Student: The target is BolA from Gammaproteobacteria: MVTTHDIKQWIETGLSESRVISAEGDGHHFEAVVLCPTFEGQTALTRHRLVYNALGSHMQSDIHALSLKTYTPDEYERG

The starting design is a 66-residue minibinder: NIVERIIATALELAPGYSGDELRAMYDYLKDFKEKAKLSKKEIKQLEDLFDFMKQLIGYAEAKANQ

Predicted complex (target, then binder):
């Protein structure tokens, strides 16, 4: 069974400089808050694609559904 | 801006959708793009969304075949 720890570890391993500061889920639908400085200047759509690409095959076989909130560290501190 | 709202809504809702639901949304938005009078920027925004949605459809269909 996929856990929120798995989600955090997979994102942080696959996307350089990222940090998952919050991950919640029930084994089927997961929600993660991801910080990454390389999100600067990128749209929300591009940021989502970067995270999903970093997860790779996990999105095909392991993760049923994943919702994301994406920030740079600066955006998160202000928000 | 209607296209920006469409993208924001899709990002919020689509991750939980089945492959059939994603295909229905994709078809609806493709028809919207063809019929609406959109700027070049808005067309590109929708085309970028379509690329993401094709990725999500691929994930959903791969899981359904397991």
């Amino acid at each position: 069974m996929v856990t929120t720890h798995d989600i955090k570890q997979w994102i942080e391993t696959g996307l350089s400089e990222s940090r998952v500061i919050s991950a919640e889920g029930d084994g089927h639908h997961f929600e993660a808050v991801v910080l990454c400085p390389t999100f600067e200047g990128q749209t929300a759509l591009t940021r989502h694609r970067l995270v999903y690409n970093a997860l790779g095959s996990h999105m095909q076989s392991d993760i049923h559904a994943l919702s994301l909130k994406t920030y740079t560290p600066d955006e998160y501190e202000r928000g | 801006n209607i296209v920006e709202r469409i993208i924001a809504t899709a990002l919020e809702l689509a991750p939980g959708y089945s492959g059939d639901e994603l295909r229905a949304m994709y078809d609806y938005l493709k028809d919207f793009k063809e019929k609406a009078k959109l700027s070049k920027k808005e067309i590109k925004q929708l085309e970028d969304l379509f690329d993401f949605m094709k990725q999500l459809i691929g994930y959903a269909e791969a899981k359904a075949n397991q």

Where do they meet?

Tutor: All structures and outcomes here are computed predictions, not measurements. The binder's Leu11, on helix 1, and Leu49, Phe52 and Leu56, on helix 3, cover a helical patch around the target's Leu45 and Tyr52. Further along, binder Lys63 and Gln66 hydrogen-bond to the target's backbone.

Student: What comes of swapping the binder's leucine 11 to tyrosine and glutamine 55 to tyrosine?

Tutor: The design ranks far worse than the start. Leu11 sat against the target's Ala44, Leu45 and His48, and Gln55 hydrogen-bonded to its Asn53. Bulky rings may fit poorly, but no reliable pose emerges, and neither swap can be singled out.

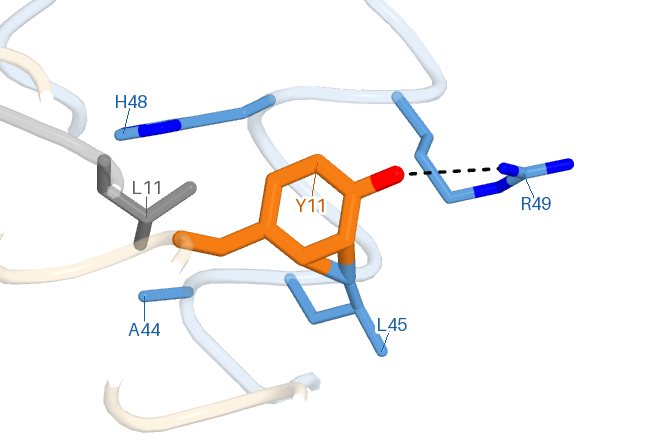
Leucine 11 to tyrosine, with the old side chain gray, the new one orange, and target Ala44, Leu45, His48 and Arg49 blue. Throughout, dashed lines are the polar contacts of just the one model drawn; the description keeps to bonds found in a majority of the models.

Student: And tyrosine 59 to asparagine?

Tutor: This is a far better predicted binder and becomes the best design so far. On helix 3, the tyrosine touched the target's Tyr52, Met59 and Gln60. Asparagine keeps only Met59, while binder Pro15 gains contact with target Ser67. The compact amide may let the binder settle more favorably.

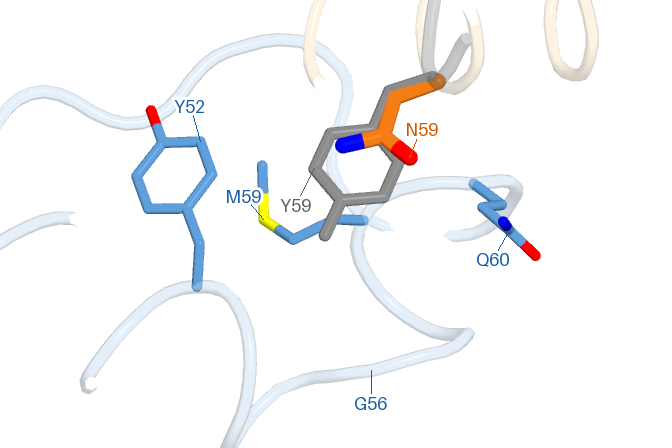
Tyrosine 59 to asparagine, beside target Tyr52, Met59 and Gln60.

Student: What about arginine 23 to lysine?

Tutor: The ranking hardly moves, so arginine stays. Both are positively charged, and neither holds a contact with the target from this spot on helix 2.

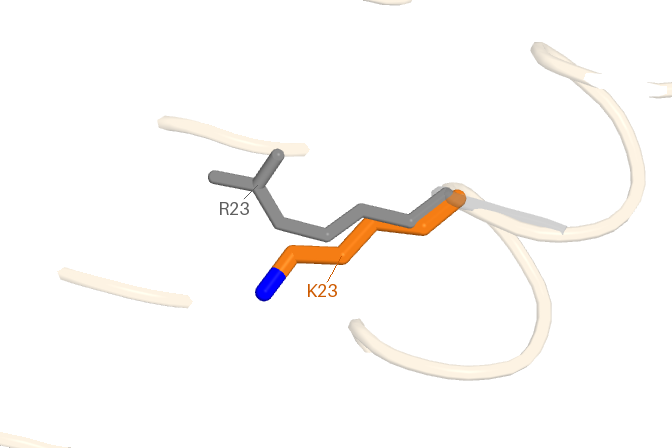
Arginine 23 to lysine, with no target residue close enough to draw.

Student: Aspartate 48 to glutamate, with asparagine 59 to tyrosine?

Tutor: That pair is expected to hurt greatly. Either acid at 48 only grazes the target's Leu45 and Arg49. Tyrosine adds contact with target Gln60, yet its earlier showing makes it the likelier culprit.

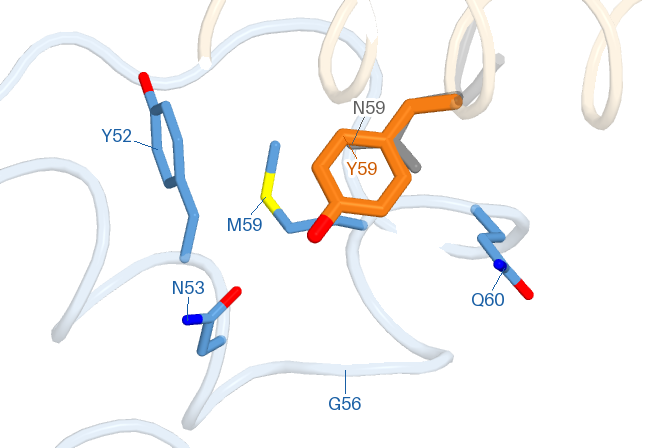
Asparagine 59 to tyrosine, near target Tyr52, Met59 and Gln60.

Student: How do asparagine 1 to serine and tyrosine 28 to arginine fare?

Tutor: They are expected to help, and both carry forward. Neither the chain's tip nor position 28 on helix 2 steadily touches the target, before or after, so contacts don't explain the gain.

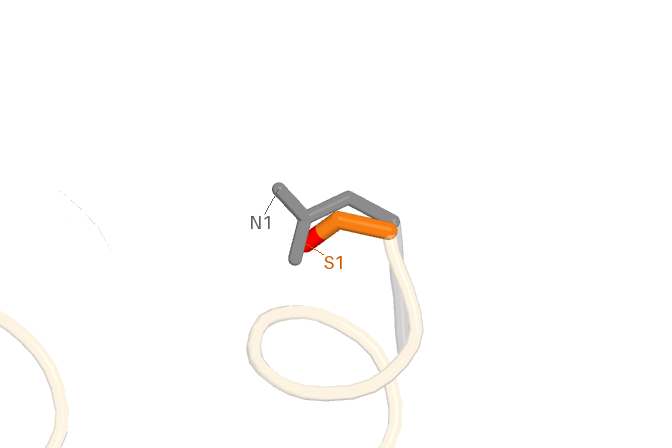
Asparagine 1 to serine, with no target residue nearby.

Student: Proline 15 to glutamine, phenylalanine 52 to aspartate and leucine 56 to isoleucine?

Tutor: The modelled interface deteriorates sharply. Pro15 lay on the target's strand at Leu66 and Ser67, Phe52 on its Leu45, His48, Arg49 and Tyr52, and Leu56 on that same tyrosine. The variant cannot be placed reliably. Burying a charge where a ring sat is plausibly costly, though the swaps aren't separated.

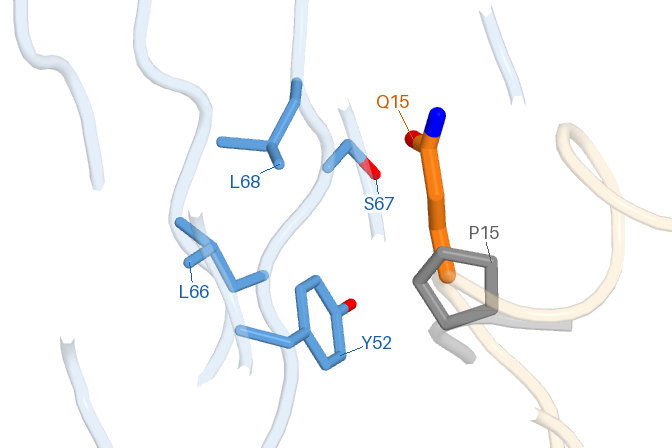
Proline 15 to glutamine, overlaid on the earlier pose, near target Tyr52, Leu66 and Ser67.

Student: What does arginine 23 to lysine do in the current background?

Tutor: It ranks about level with the best design so far and isn't kept. Position 23 still has no lasting target contact, although binder Lys63 stops touching target Ser61.

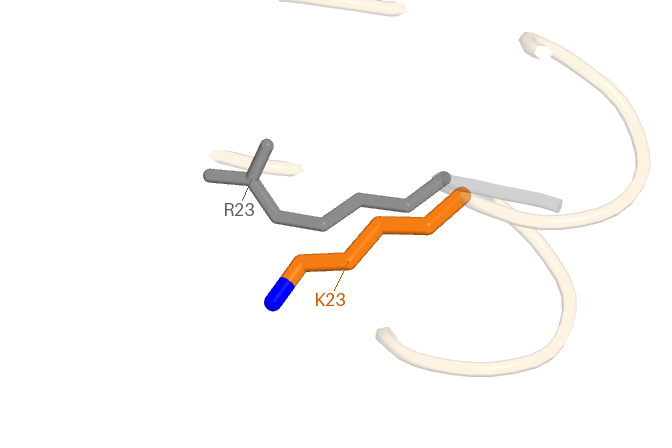
Arginine 23 to lysine, with no target residue in range.

Student: And alanine 14 to phenylalanine?

Tutor: This design is expected to be a weaker binder. Neither side chain on helix 1 steadily meets the target, but neighboring Pro15 loses the target's Leu66 and Ser67. Perhaps the ring disturbs how the proline sits.

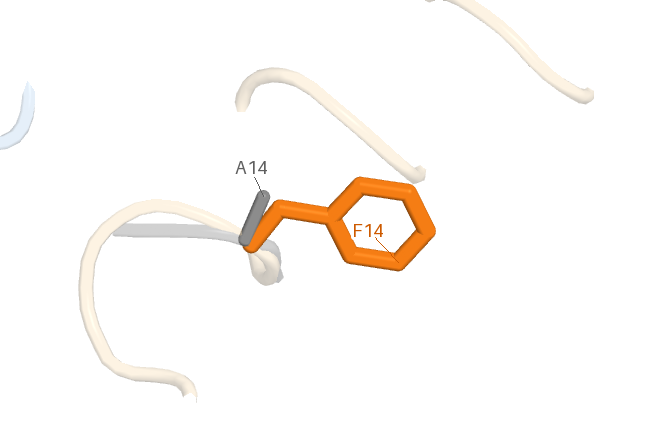
Alanine 14 to phenylalanine, with no target residue near enough to show.

Student: Asparagine 59 to tyrosine, by itself?

Tutor: It ranks worse. Tyrosine reaches the target's Gln60 as well as Met59, while binder Lys63 loses target Ser61. Touching more of the target from one position need not improve the overall fit.

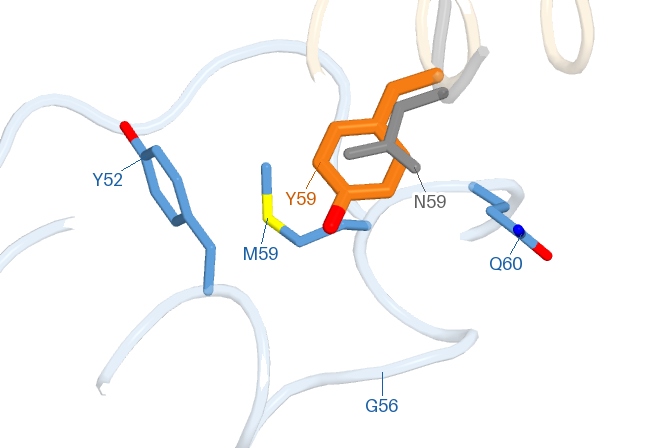
Asparagine 59 to tyrosine, alongside target Tyr52, Met59 and Gln60.

Student: What about isoleucine 7 to threonine with leucine 49 to phenylalanine?

Tutor: That makes a much poorer predicted binder. Phe49 still meets the target's Leu45, as leucine did, but position 7 loses its faint touch there and binder Leu11 loses that contact too. Together the swaps seem to disrupt the hydrophobic cluster around Leu45.

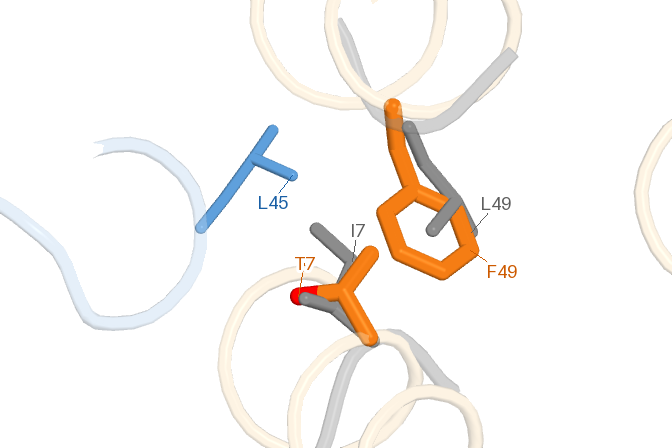
Leucine 49 to phenylalanine and isoleucine 7 to threonine, around target Leu45.

Student: Leucine 11 to lysine, phenylalanine 52 to leucine and lysine 63 to isoleucine?

Tutor: These are expected to hurt badly, and no dependable pose remains. Leu11 and Phe52 covered the target's Leu45 patch, and Lys63 hydrogen-bonded to the backbone of its Met59 and Ile63. An added charge, a lost ring and a lost amine could each contribute.

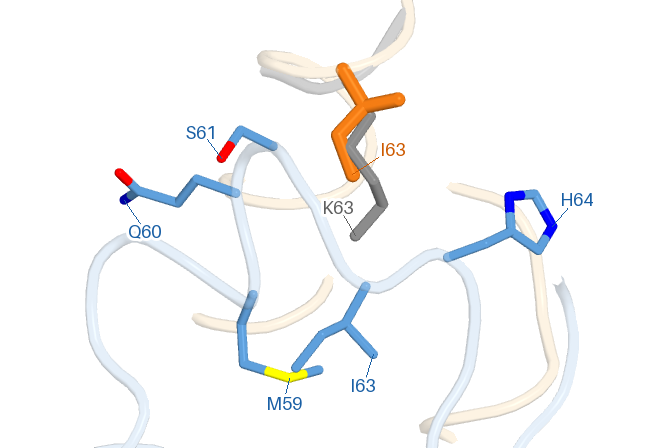
Lysine 63 to isoleucine, overlaid on the earlier pose, near target Met59, Gln60, Ile63 and His64.

Student: Leucine 11 to asparagine and leucine 49 to tyrosine?

Tutor: The design ranks far worse. Both leucines rested on the target's Leu45, and the variant has no trustworthy placement. Polar groups probably suit that greasy side chain poorly.

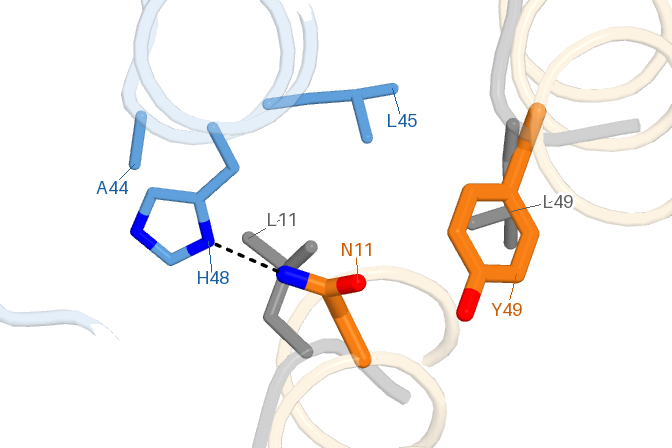
Leucine 11 to asparagine and leucine 49 to tyrosine, by target Ala44, Leu45 and His48.

Student: How about alanine 10 to methionine, alanine 14 to phenylalanine and tyrosine 17 to methionine?

Tutor: This is expected to be a stronger binder, making it the best design so far. None of these positions, on helix 1 and the following loop, steadily contacts the target before or after, and binder Lys63 loses target Ser61, so the contacts leave the gain unexplained. Phe14 ranked worse alone, which suggests its effect depends on its neighbors.

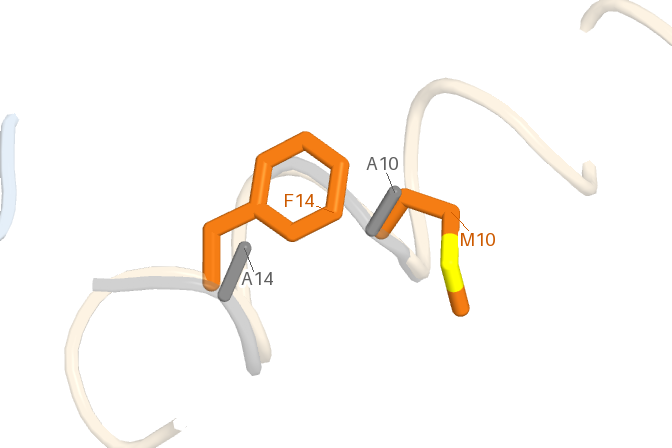
Alanine 10 to methionine and alanine 14 to phenylalanine, with no target residue nearby.

Student: Aspartate 48 to glutamate, lysine 54 to glutamate and asparagine 59 to tyrosine?

Tutor: The modelled interface deteriorates. Glu48 now leans on the target's Leu45, position 54 stays out of steady contact, and Tyr59 meets target Met59 and Gln60, as asparagine does in this background. However, binder Lys63 loses its backbone hydrogen bond with Gln60. Tyrosine is again a reasonable suspect.

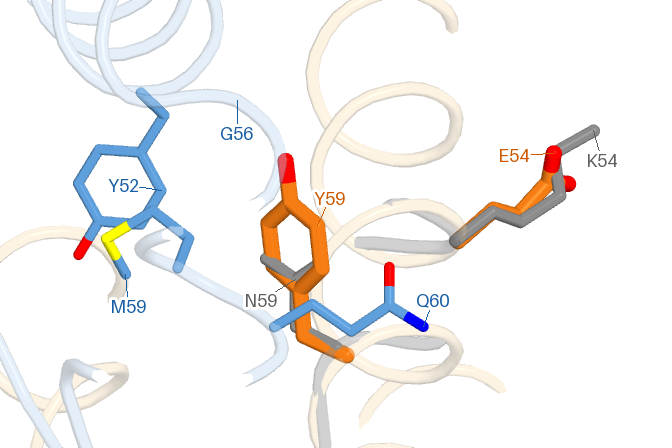
Asparagine 59 to tyrosine and lysine 54 to glutamate, with target Tyr52, Met59 and Gln60.

Student: Leucine 49 to tryptophan, asparagine 59 to threonine and lysine 63 to tyrosine?

Tutor: A far poorer predicted binder results. Trp49 keeps the target's Leu45, but Thr59 retains only its Met59, and Tyr63 only its His64, without lysine's hydrogen bonds. Binder Gln66 also loses target Ser61. Binder Phe14 gains target His48 and Tyr52, apparently too little to compensate.

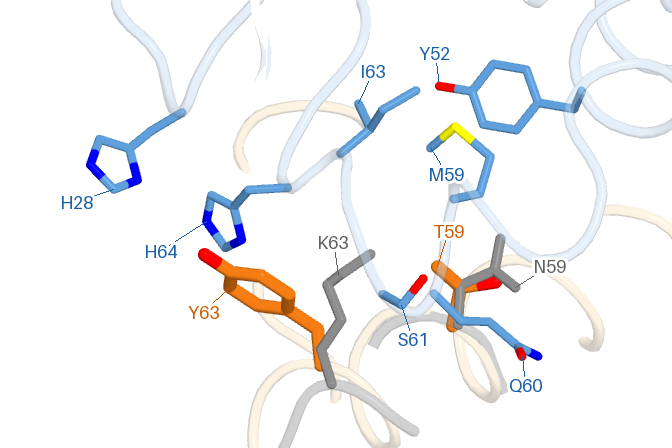
Lysine 63 to tyrosine and asparagine 59 to threonine, near target Met59, Gln60 and His64.

Student: And asparagine 59 to serine?

Tutor: It is expected to hurt considerably. Serine keeps the target's Gln60 but loses its Met59. Gln60 in turn loses its contact with binder Ala62 and its backbone's hydrogen bonds with binder Lys63 and Gln66. Since tyrosine also ranks worse, asparagine's intermediate size and shape may be what seats this end of the helix.

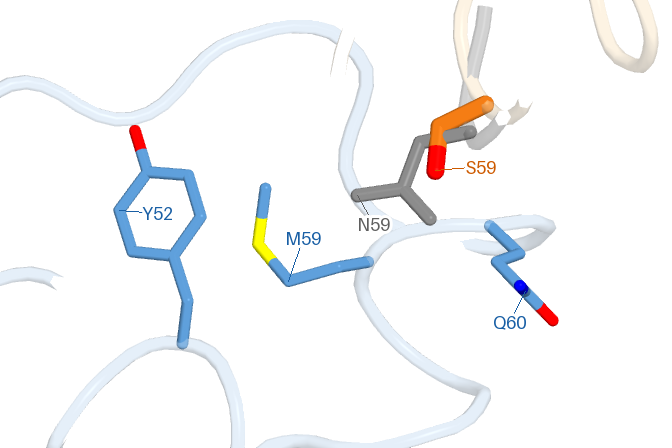
Asparagine 59 to serine, beside target Tyr52, Met59 and Gln60.

Student: What about proline 15 to leucine?

Tutor: The design ranks far worse. Leucine keeps the target's Leu66 and Ser67 and adds its His29 and Ala65, so lost contacts aren't the explanation. Proline's rigid ring may hold a backbone shape that suits this strand.

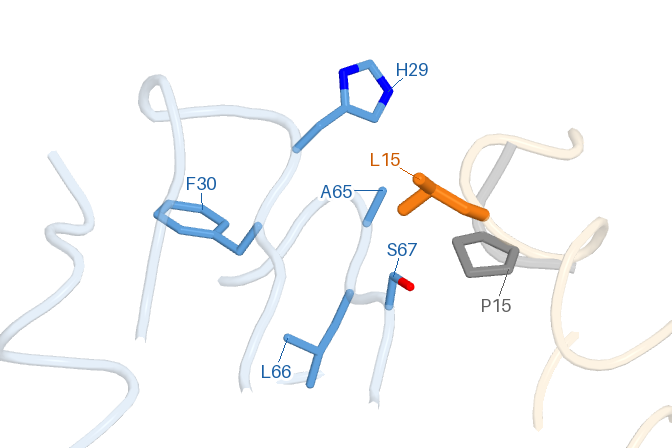
Proline 15 to leucine, against target His29, Ala65, Leu66 and Ser67.

Student: Which design comes out best overall?

Tutor: The one carrying Ser1, Met10, Phe14, Met17, Arg28 and Asn59. It ranks far better than the start, with a confidently predicted interface: SIVERIIATMLELFPGMSGDELRAMYDRLKDFKEKAKLSKKEIKQLEDLFDFMKQLIGNAEAKANQ

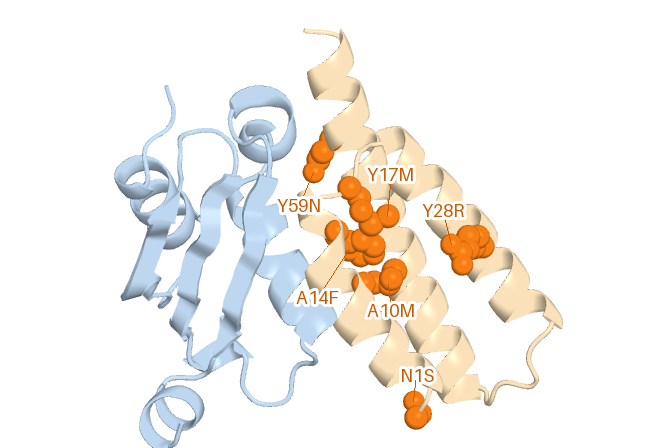
The whole final complex, with the target pale blue, the binder pale orange, and side chains that differ from the start as orange spheres.

Student: So what does this target want from a binder?

Tutor: The predictions favor hydrophobic cover for the target's Leu45 and Tyr52: leucines at binder positions 11, 49 and 56, and phenylalanine at 52. They also favor hydrogen bonds from Gln55 to the target's Asn53, and from Lys63 and Gln66 to its backbone. That evidence comes from contacts and combined swaps. Single swaps speak more directly for proline at 15, against the target's strand, and asparagine at 59, against its Met59 and Gln60.

They disfavor leucine at 15, tyrosine or serine at 59, and combinations that put polar groups into the hydrophobic patch, enlarge Leu49 or replace Lys63. Positions outside the interface can matter too, and extra contacts alone don't make a better predicted binder.